Researcher: The target is an SH3b domain-containing protein from Rhizobiaceae, with this sequence: MASMIVQMSCALLSWLALENCEGSRKNLPAPVADARSVGRVTGLAIPRFVSLKSGAARLRIGPSTDYPIIWLYVTPGLPLEVVEESGNWRMVRDADGTTGWMSAALLSGQRTATVGSWLQTNTALRTAPAPAASERARLQGGVLVRLDHCDGTWCEVTIRRHGLAGYVRQVDLWGVYRNEVVG

The starting minibinder has 72 residues: MYDYYAKVPIDDDDLSDEDVKVEVEFDFPPDSVPLGERVKLKAILKVTDPGSTEPSEREVTVSFFVSEIIIL

Here is the predicted structure of the unmutated complex.
């Protein structure tokens, strides 16, 4: 279980939540496969998807602890796309389009994805990898899933926080490339 | 039911030491938060220096993305 302390309650904080209309919304495109190279540090593909380990993860403007932090990620398992490597550092991109450098020690090869924020409504979590299969749930953009298996068209996913499992169309996920086989 | 992910904009160097433990504490107001959008909310950042048992706290802004899961 993640060590992050999250208080889930129906009550608003007394100083009130600040609602901002800044930044990206549901307009991020579905991931597409680019021409990929092999990272000289790891021997792994660039770009590639990885996920955050547990705990807080610092995102910096450069590839060392001497560079300022710009974001602190606090969601274990968040999918990130590695787009460059430098020593023990990785330039990563999140689903919002934010980029920066992160220590490789904070990243896992375990595959996760979020439901695409580009969806107008939601996508179905189905009982089988077929368009006519029964729906178990409907997932809005942004829902975090673990990728147990992807065959290039369908991903078998788990949502551990809510005890759900099933199949989602691969094109509806940010965290896996079109036609990519995972697992 | 709801799912979320969060990140905190930082412009302060006191978190630069990777051995400093950081936790974010916030309440989640499901009725007042727009779903499927990035929103900013107030939260408490708890920072614990290595070897210390007492966290320091300060208010921060958290960037949230809150999503609905509809069980059928």
């Amino acid at each position: 279980m993640a060590s992050m302390i999250v208080q889930m309650s129906c009550a608003l904080l007394s100083w009130l939540a600040l609602e901002n209309c800044e930044g990206s919304r549901k307009n991020l495109p579905a991931p597409v496969a680019d021409a990929r190279s092999v990272g000289r540090v790891t021997g792994l593909a660039i770009p590639r998807f990885v996920s955050l380990k547990s705990g807080a993860a610092r995102l910096r403007i450069g590839p060392s602890t001497d560079y300022p932090i710009i974001w602190l990620y606090v969601t274990p398992g968040l999918p990130l796309e590695v787009v460059e490597e430098s020593g023990n550092w990785r330039m990563v991109r999140d689903a919002d389009g934010t980029t920066g450098w992160m220590s490789a020690a904070l990243l896992s090869g375990q595959r996760t994805a979020t439901v695409g924020s580009w969806l107008q409504t939601n996508t179905a979590l189905r009982t089988a990898p077929a368009p006519a299969a029964s729906e178990r749930a409907r997932l809005q953009g942004g829902v975090l899933v673990r990728l147990d298996h992807c065959d290039g068209t369908w991903c078998e996913v788990t949502i551990r926080r809510h005890g759900l499992a099933g199949y989602v169309r691969q094109v509806d996920l940010w965290g896996v490339y079109r036609n990519e086989v995972v697992g | 039911m709801y799912d979320y992910y969060a990140k905190v904009p930082i412009d302060d160097d006191d978190l630069s030491d990777e051995d400093v433990k950081v936790e974010v504490e916030f309440d989640f107001p499901p009725d007042s938060v727009p779903l499927g959008e990035r929103v900013k909310l107030k939260a408490i950042l708890k920072v614990t220096d290595p070897g210390s048992t007492e966290p320091s706290e300060r208010e921060v802004t958290v960037s949230f993305f809150v999503s609905e899961i509809i069980i059928l």

Where does it sit?

Modeller: Its first strand pairs with the target backbone around Leu72, its last strand runs along target Arg136 to Val143, and a loop meets target Arg58 and Arg60. All structures and outcomes here are computed predictions, not assay results.

Researcher: Binder Lys7 lies against target Trp71 and Tyr73, forms salt bridges with Asp94 and Asp96, and hydrogen-bonds to Thr98. Does binding drop with K7M?

Modeller: Yes, predicted binding drops sharply. Met7 keeps only the aromatic contacts, and the binder shifts. The paired aspartates probably need a positive partner, so Lys7 stays.

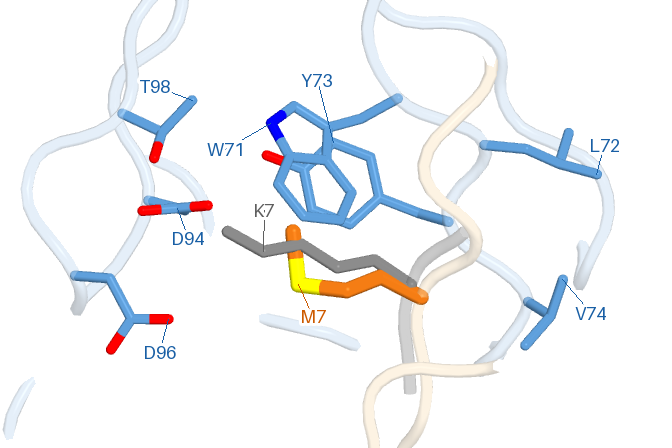
K7M near target Trp71, Tyr73, Asp94 and Asp96, with the old side chain gray, the new one orange and target residues blue. In every panel, a dashed line is a polar contact in that particular model; the description keeps to bonds found in a majority of the models.

Researcher: Binder Met1 touches target His162, and binder Ala6 hydrogen-bonds through its backbone to target Val74 and Thr75. Could M1R with A6V boost affinity?

Modeller: No, the pair is predicted to reduce it. Those contacts persist, and Val6 adds packing against Val74. The contacts don't explain the loss, and neither mutation can be singled out.

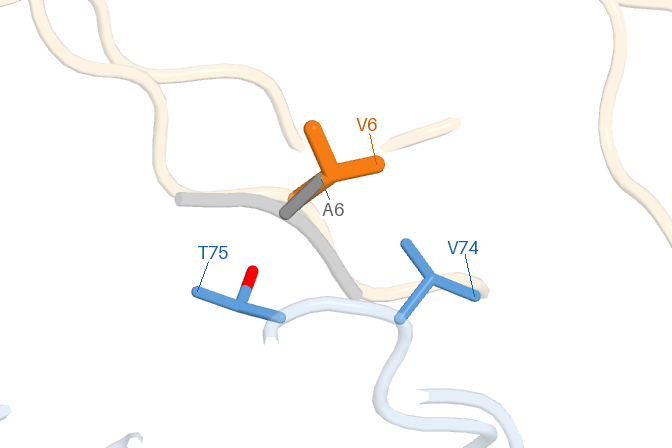
A6V beside target Val74 and Thr75.

Researcher: At those same positions, is complex formation favoured or disfavoured by M1H with A6F?

Modeller: Strongly disfavoured, in the prediction. His1 still touches target His162. Phe6 rests on target Val74 but loses its backbone bonds, the binder moves, and its Val24 leaves Val74. The ring may be too bulky for close strand pairing, though M1H could contribute.

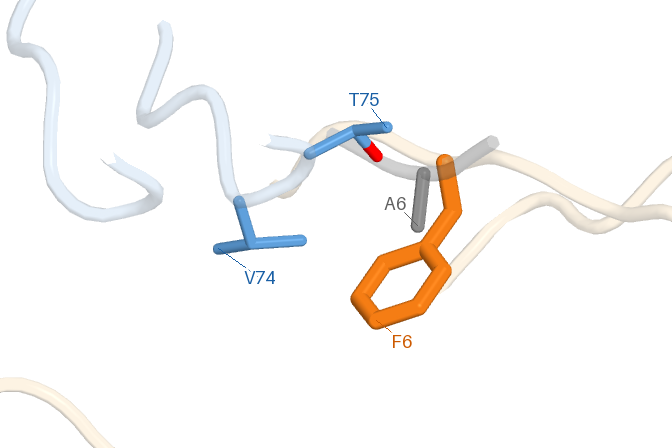
A6F beside target Val74 and Thr75.

Researcher: Take A6L alone, replacing that backbone-bonded alanine. Does binding drop?

Modeller: Yes, modelled binding drops. Leu6 touches target Val74 and keeps the bond to Thr75, but loses the backbone pairing with Val74. This suggests that the position suits a small side chain. The starting design remains the best so far.

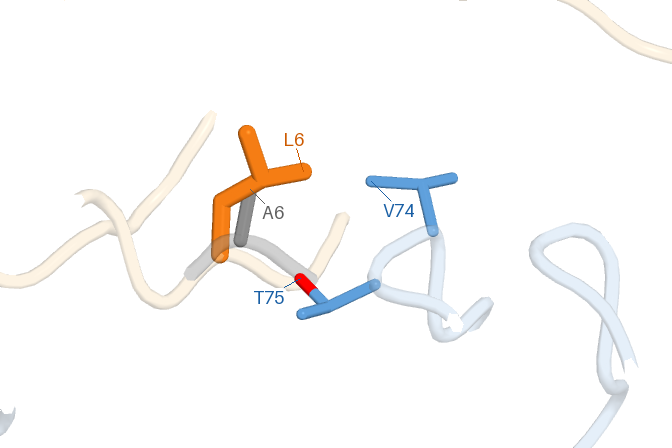
A6L beside target Val74 and Thr75.

Researcher: Binder Glu23 rests on target Ile5, while binder Lys40 grazes target Ala17 and Glu19. Could E23D with K40Q strengthen binding?

Modeller: No, binding is expected to stay about level. Neither new residue keeps a consistent target contact, so the old contacts probably matter little. Neither mutation is kept.

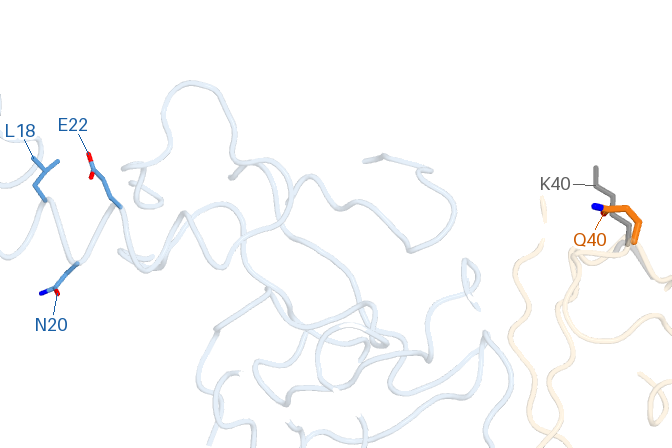
K40Q with target Leu18, Asn20 and Glu22.

Researcher: Binder Leu15 bonds through its backbone to target Arg58. The binder's own Leu72 lies along target Glu135 to Arg138, pairing backbones with Arg136. Do L15I and L72S favour or disfavour the complex?

Modeller: They are predicted to favour it, and this candidate becomes the best design so far. Ile15 keeps its bond and adds packing against target Ile69 and Leu72. Ser72 retains its pairing and packing with target Arg136 and hydrogen-bonds to the Glu135 backbone. The gain could come from covering a hydrophobic patch, from the polar terminal contact, or both.

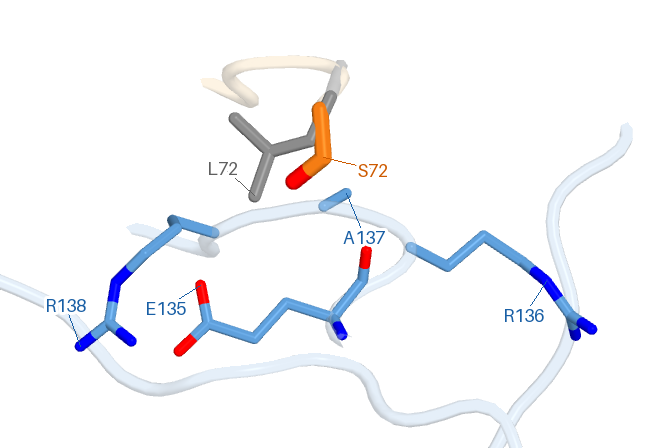
L72S with target Glu135, Arg136, Ala137 and Arg138.

Researcher: In that design, binder Ile71 touches target Leu164. Does I71L weaken binding?

Modeller: No, predicted binding holds about steady. Leu71 touches the same residue, so either hydrophobic shape seems adequate. Ile71 stays.

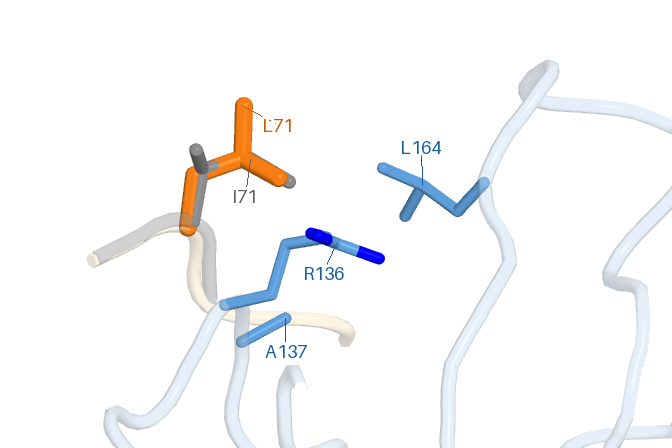
I71L near target Arg136, Ala137 and Leu164.

Researcher: Binder Ser67 hydrogen-bonds to the backbone of target Gly141 and sits against Gly142 and Val143. Could S67L raise affinity?

Modeller: No, computed binding falls steeply. Leu67 keeps the packing but has no hydroxyl for the bond. Binder Asp3 also loses target Val143 and Leu144, and binder Ala6 unpairs from target Val74. A larger, nonpolar side chain here may disturb the first strand as well.

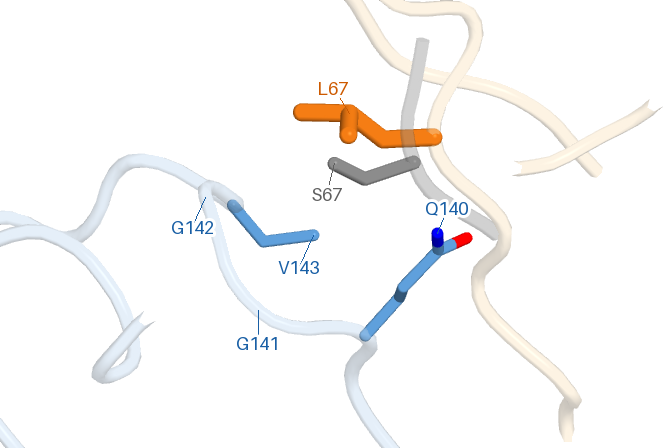
S67L against target Gly141, Gly142 and Val143.

Researcher: Binder Val20 makes a backbone bond to target Arg58, and binder Ile69 nestles among target Leu139, Val143 and His162. Is the complex favoured or disfavoured by V20S with I69L?

Modeller: Heavily disfavoured, by prediction. Leu69 keeps those neighbours and adds target Ile159, but Ser20 only brushes Arg58. Binder Ile15 and Ser16 lose their bonds to target Arg58 and Arg60. A loosened loop may be the cause, though either mutation could be responsible.

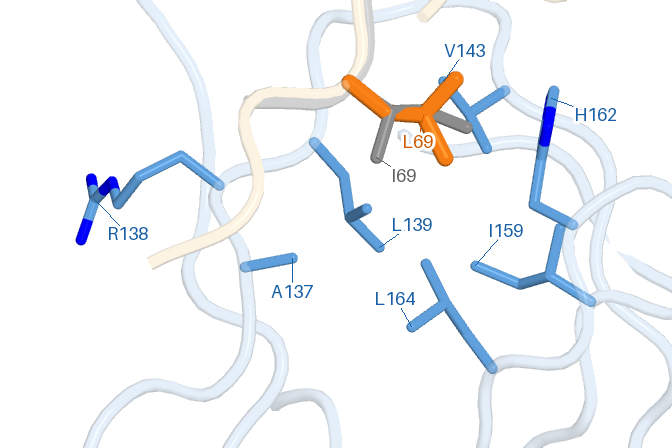
I69L among target Leu139, Val143, Ile159 and His162.

Researcher: Binder Ala6 pairs backbones with target Val74, as binder Glu68 does with target Gln140. Does binding drop with A6L plus E68W?

Modeller: Yes, predicted binding drops greatly. The binder cannot be placed reliably, so there are no new contacts to interpret. A6L is unfavourable alone, and the bulky tryptophan may add to the harm.

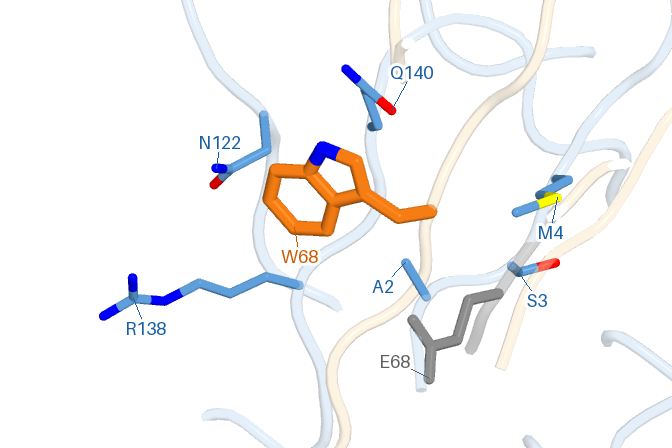
E68W with target Asn122, Arg138 and Gln140.

Researcher: In the best design so far, binder Tyr5 touches target Leu78 and hydrogen-bonds to Asp96. Could Y5I boost affinity?

Modeller: Yes, it is predicted to boost it. Ile5 gives up the hydrogen bond and packs against target Thr75 and Leu78. Its branched side chain suits a strand and may fit this patch more snugly. Y5I is carried forward with L15I and L72S.

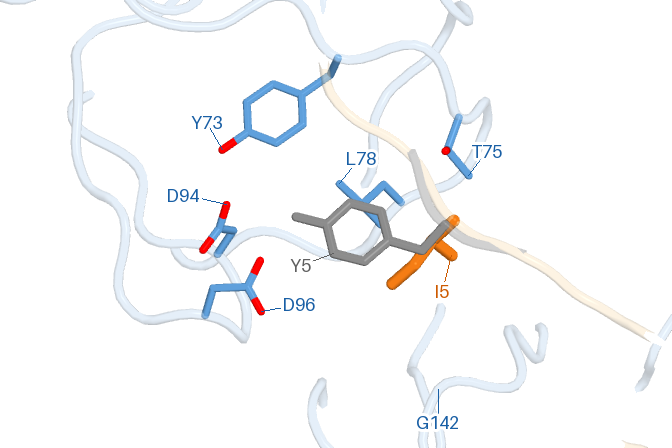
Y5I near target Thr75, Leu78 and Asp96.

Researcher: Binder Val24 rests against target Val74. Does V24E favour or disfavour complex formation?

Modeller: The prediction strongly disfavours it. Glu24 finds no lasting partner and the binder shifts. Despite some new contacts elsewhere, binder Ile15 and Ser16 lose their bonds to the target arginines. A charge is probably poorly tolerated at this hydrophobic contact.

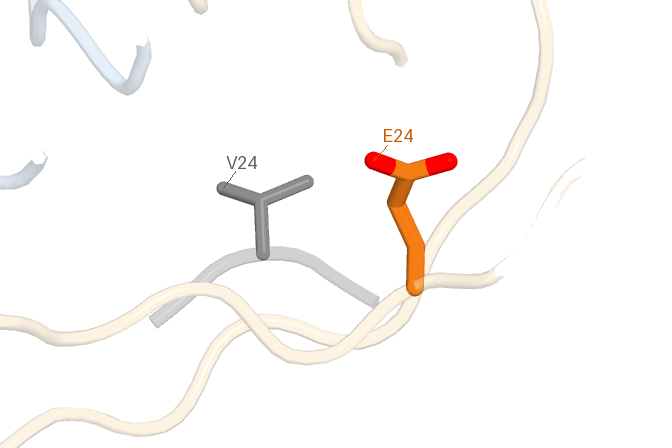
V24E, with the old binder laid onto the new pose and no target residue close enough to draw.

Researcher: Binder Pro9 lies against target Trp71. Does binding fall with P9K?

Modeller: Yes, modelled binding falls a long way. Lys9 still touches Trp71, but the binder repositions and the same loop bonds break, although Ser16 gains one to target Arg58. Proline's rigidity may help steer the following loop toward the arginines.

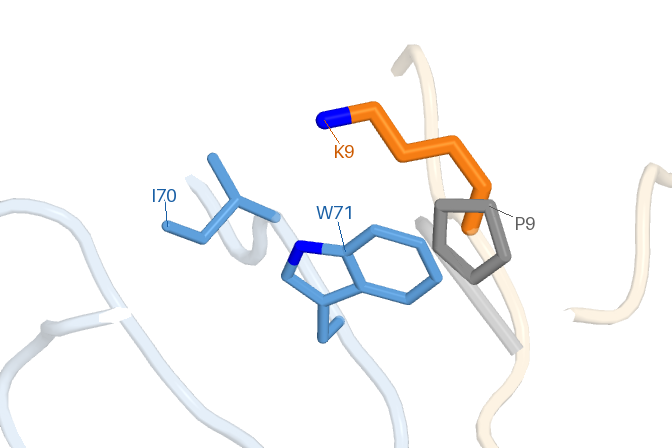
P9K near target Ile70 and Trp71, with the old binder laid onto the new pose.

Researcher: Binder Val47 has no regular contact with the target, while binder Ile71 meets target Leu164. Could V47I with I71L improve affinity?

Modeller: No, expected binding is much weaker. Contacts at both positions are unchanged and some packing appears elsewhere, but binder Ser16 loses its bonds to target Arg60 and Thr65. I71L alone is about neutral in the design without Y5I, so V47I or the combination may be acting indirectly through the binder's fold.

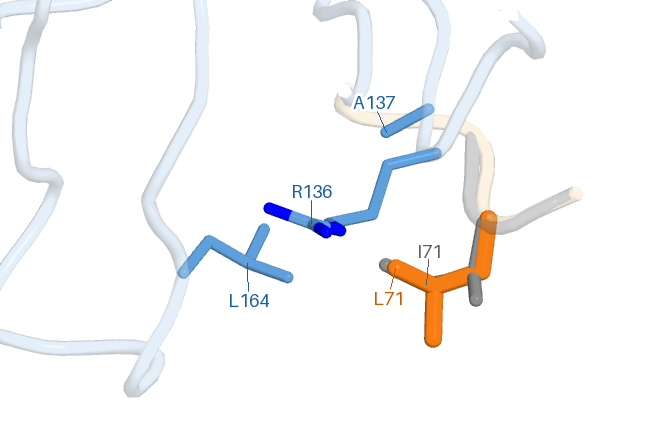
I71L beside target Arg136, Ala137 and Leu164.

Researcher: Binder Tyr2 bonds through its backbone to target His162. Is the complex favoured or disfavoured by Y2S?

Modeller: Disfavoured, as computed, so Tyr2 stays. Ser2 makes the same bond, which leaves the decline unexplained by contacts.

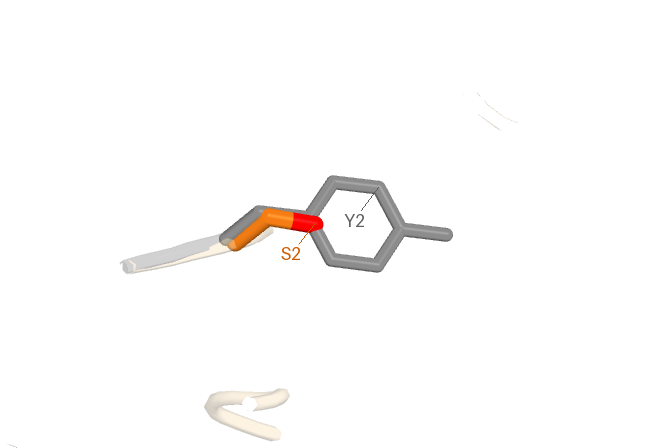
Y2S, with no target residue close enough to draw.

Researcher: Which design is best overall?

Modeller: The one carrying Y5I, L15I and L72S, predicted to bind far better than the start: MYDYIAKVPIDDDDISDEDVKVEVEFDFPPDSVPLGERVKLKAILKVTDPGSTEPSEREVTVSFFVSEIIIS

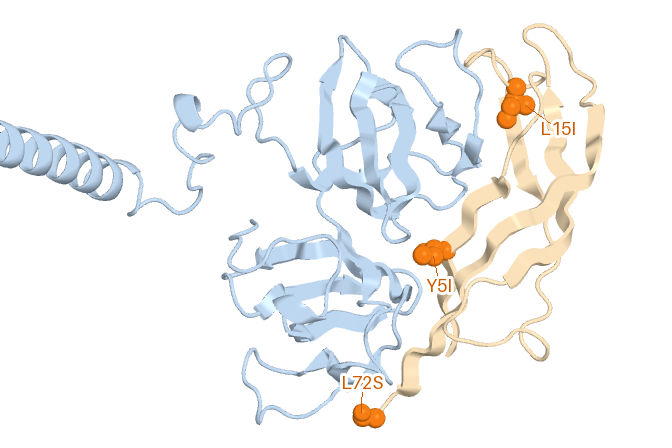
The final complex, with the target pale blue, the binder pale orange and the side chains changed by Y5I, L15I and L72S as orange spheres.

Researcher: What does this target want from a binder?

Modeller: The predictions favour backbone pairing by both terminal strands of the binder. In the first, they prefer a branched hydrophobic Ile5, a small Ala6, a positive Lys7 facing target Asp94 and Asp96, and a rigid Pro9 against target Trp71. In the last, they favour a small, hydrogen-bonding Ser67, with hydrophobic residues at 69 and 71 covering target Leu139 and Leu164. Hydrophobic Ile15 and polar Ser72 are supported only as a pair. Between these strands, binder Val24 should stay nonpolar, and the loop from Ile15 to Val20 should keep its hold on target Arg58 and Arg60.

The predictions argue against bulk at binder positions 6 and 67, removing the charge at 7, adding charge at 9 or 24, and serine at 2. They also warn against unseating the loop, since several of the poorest candidates gain packing elsewhere while losing hydrogen bonds there.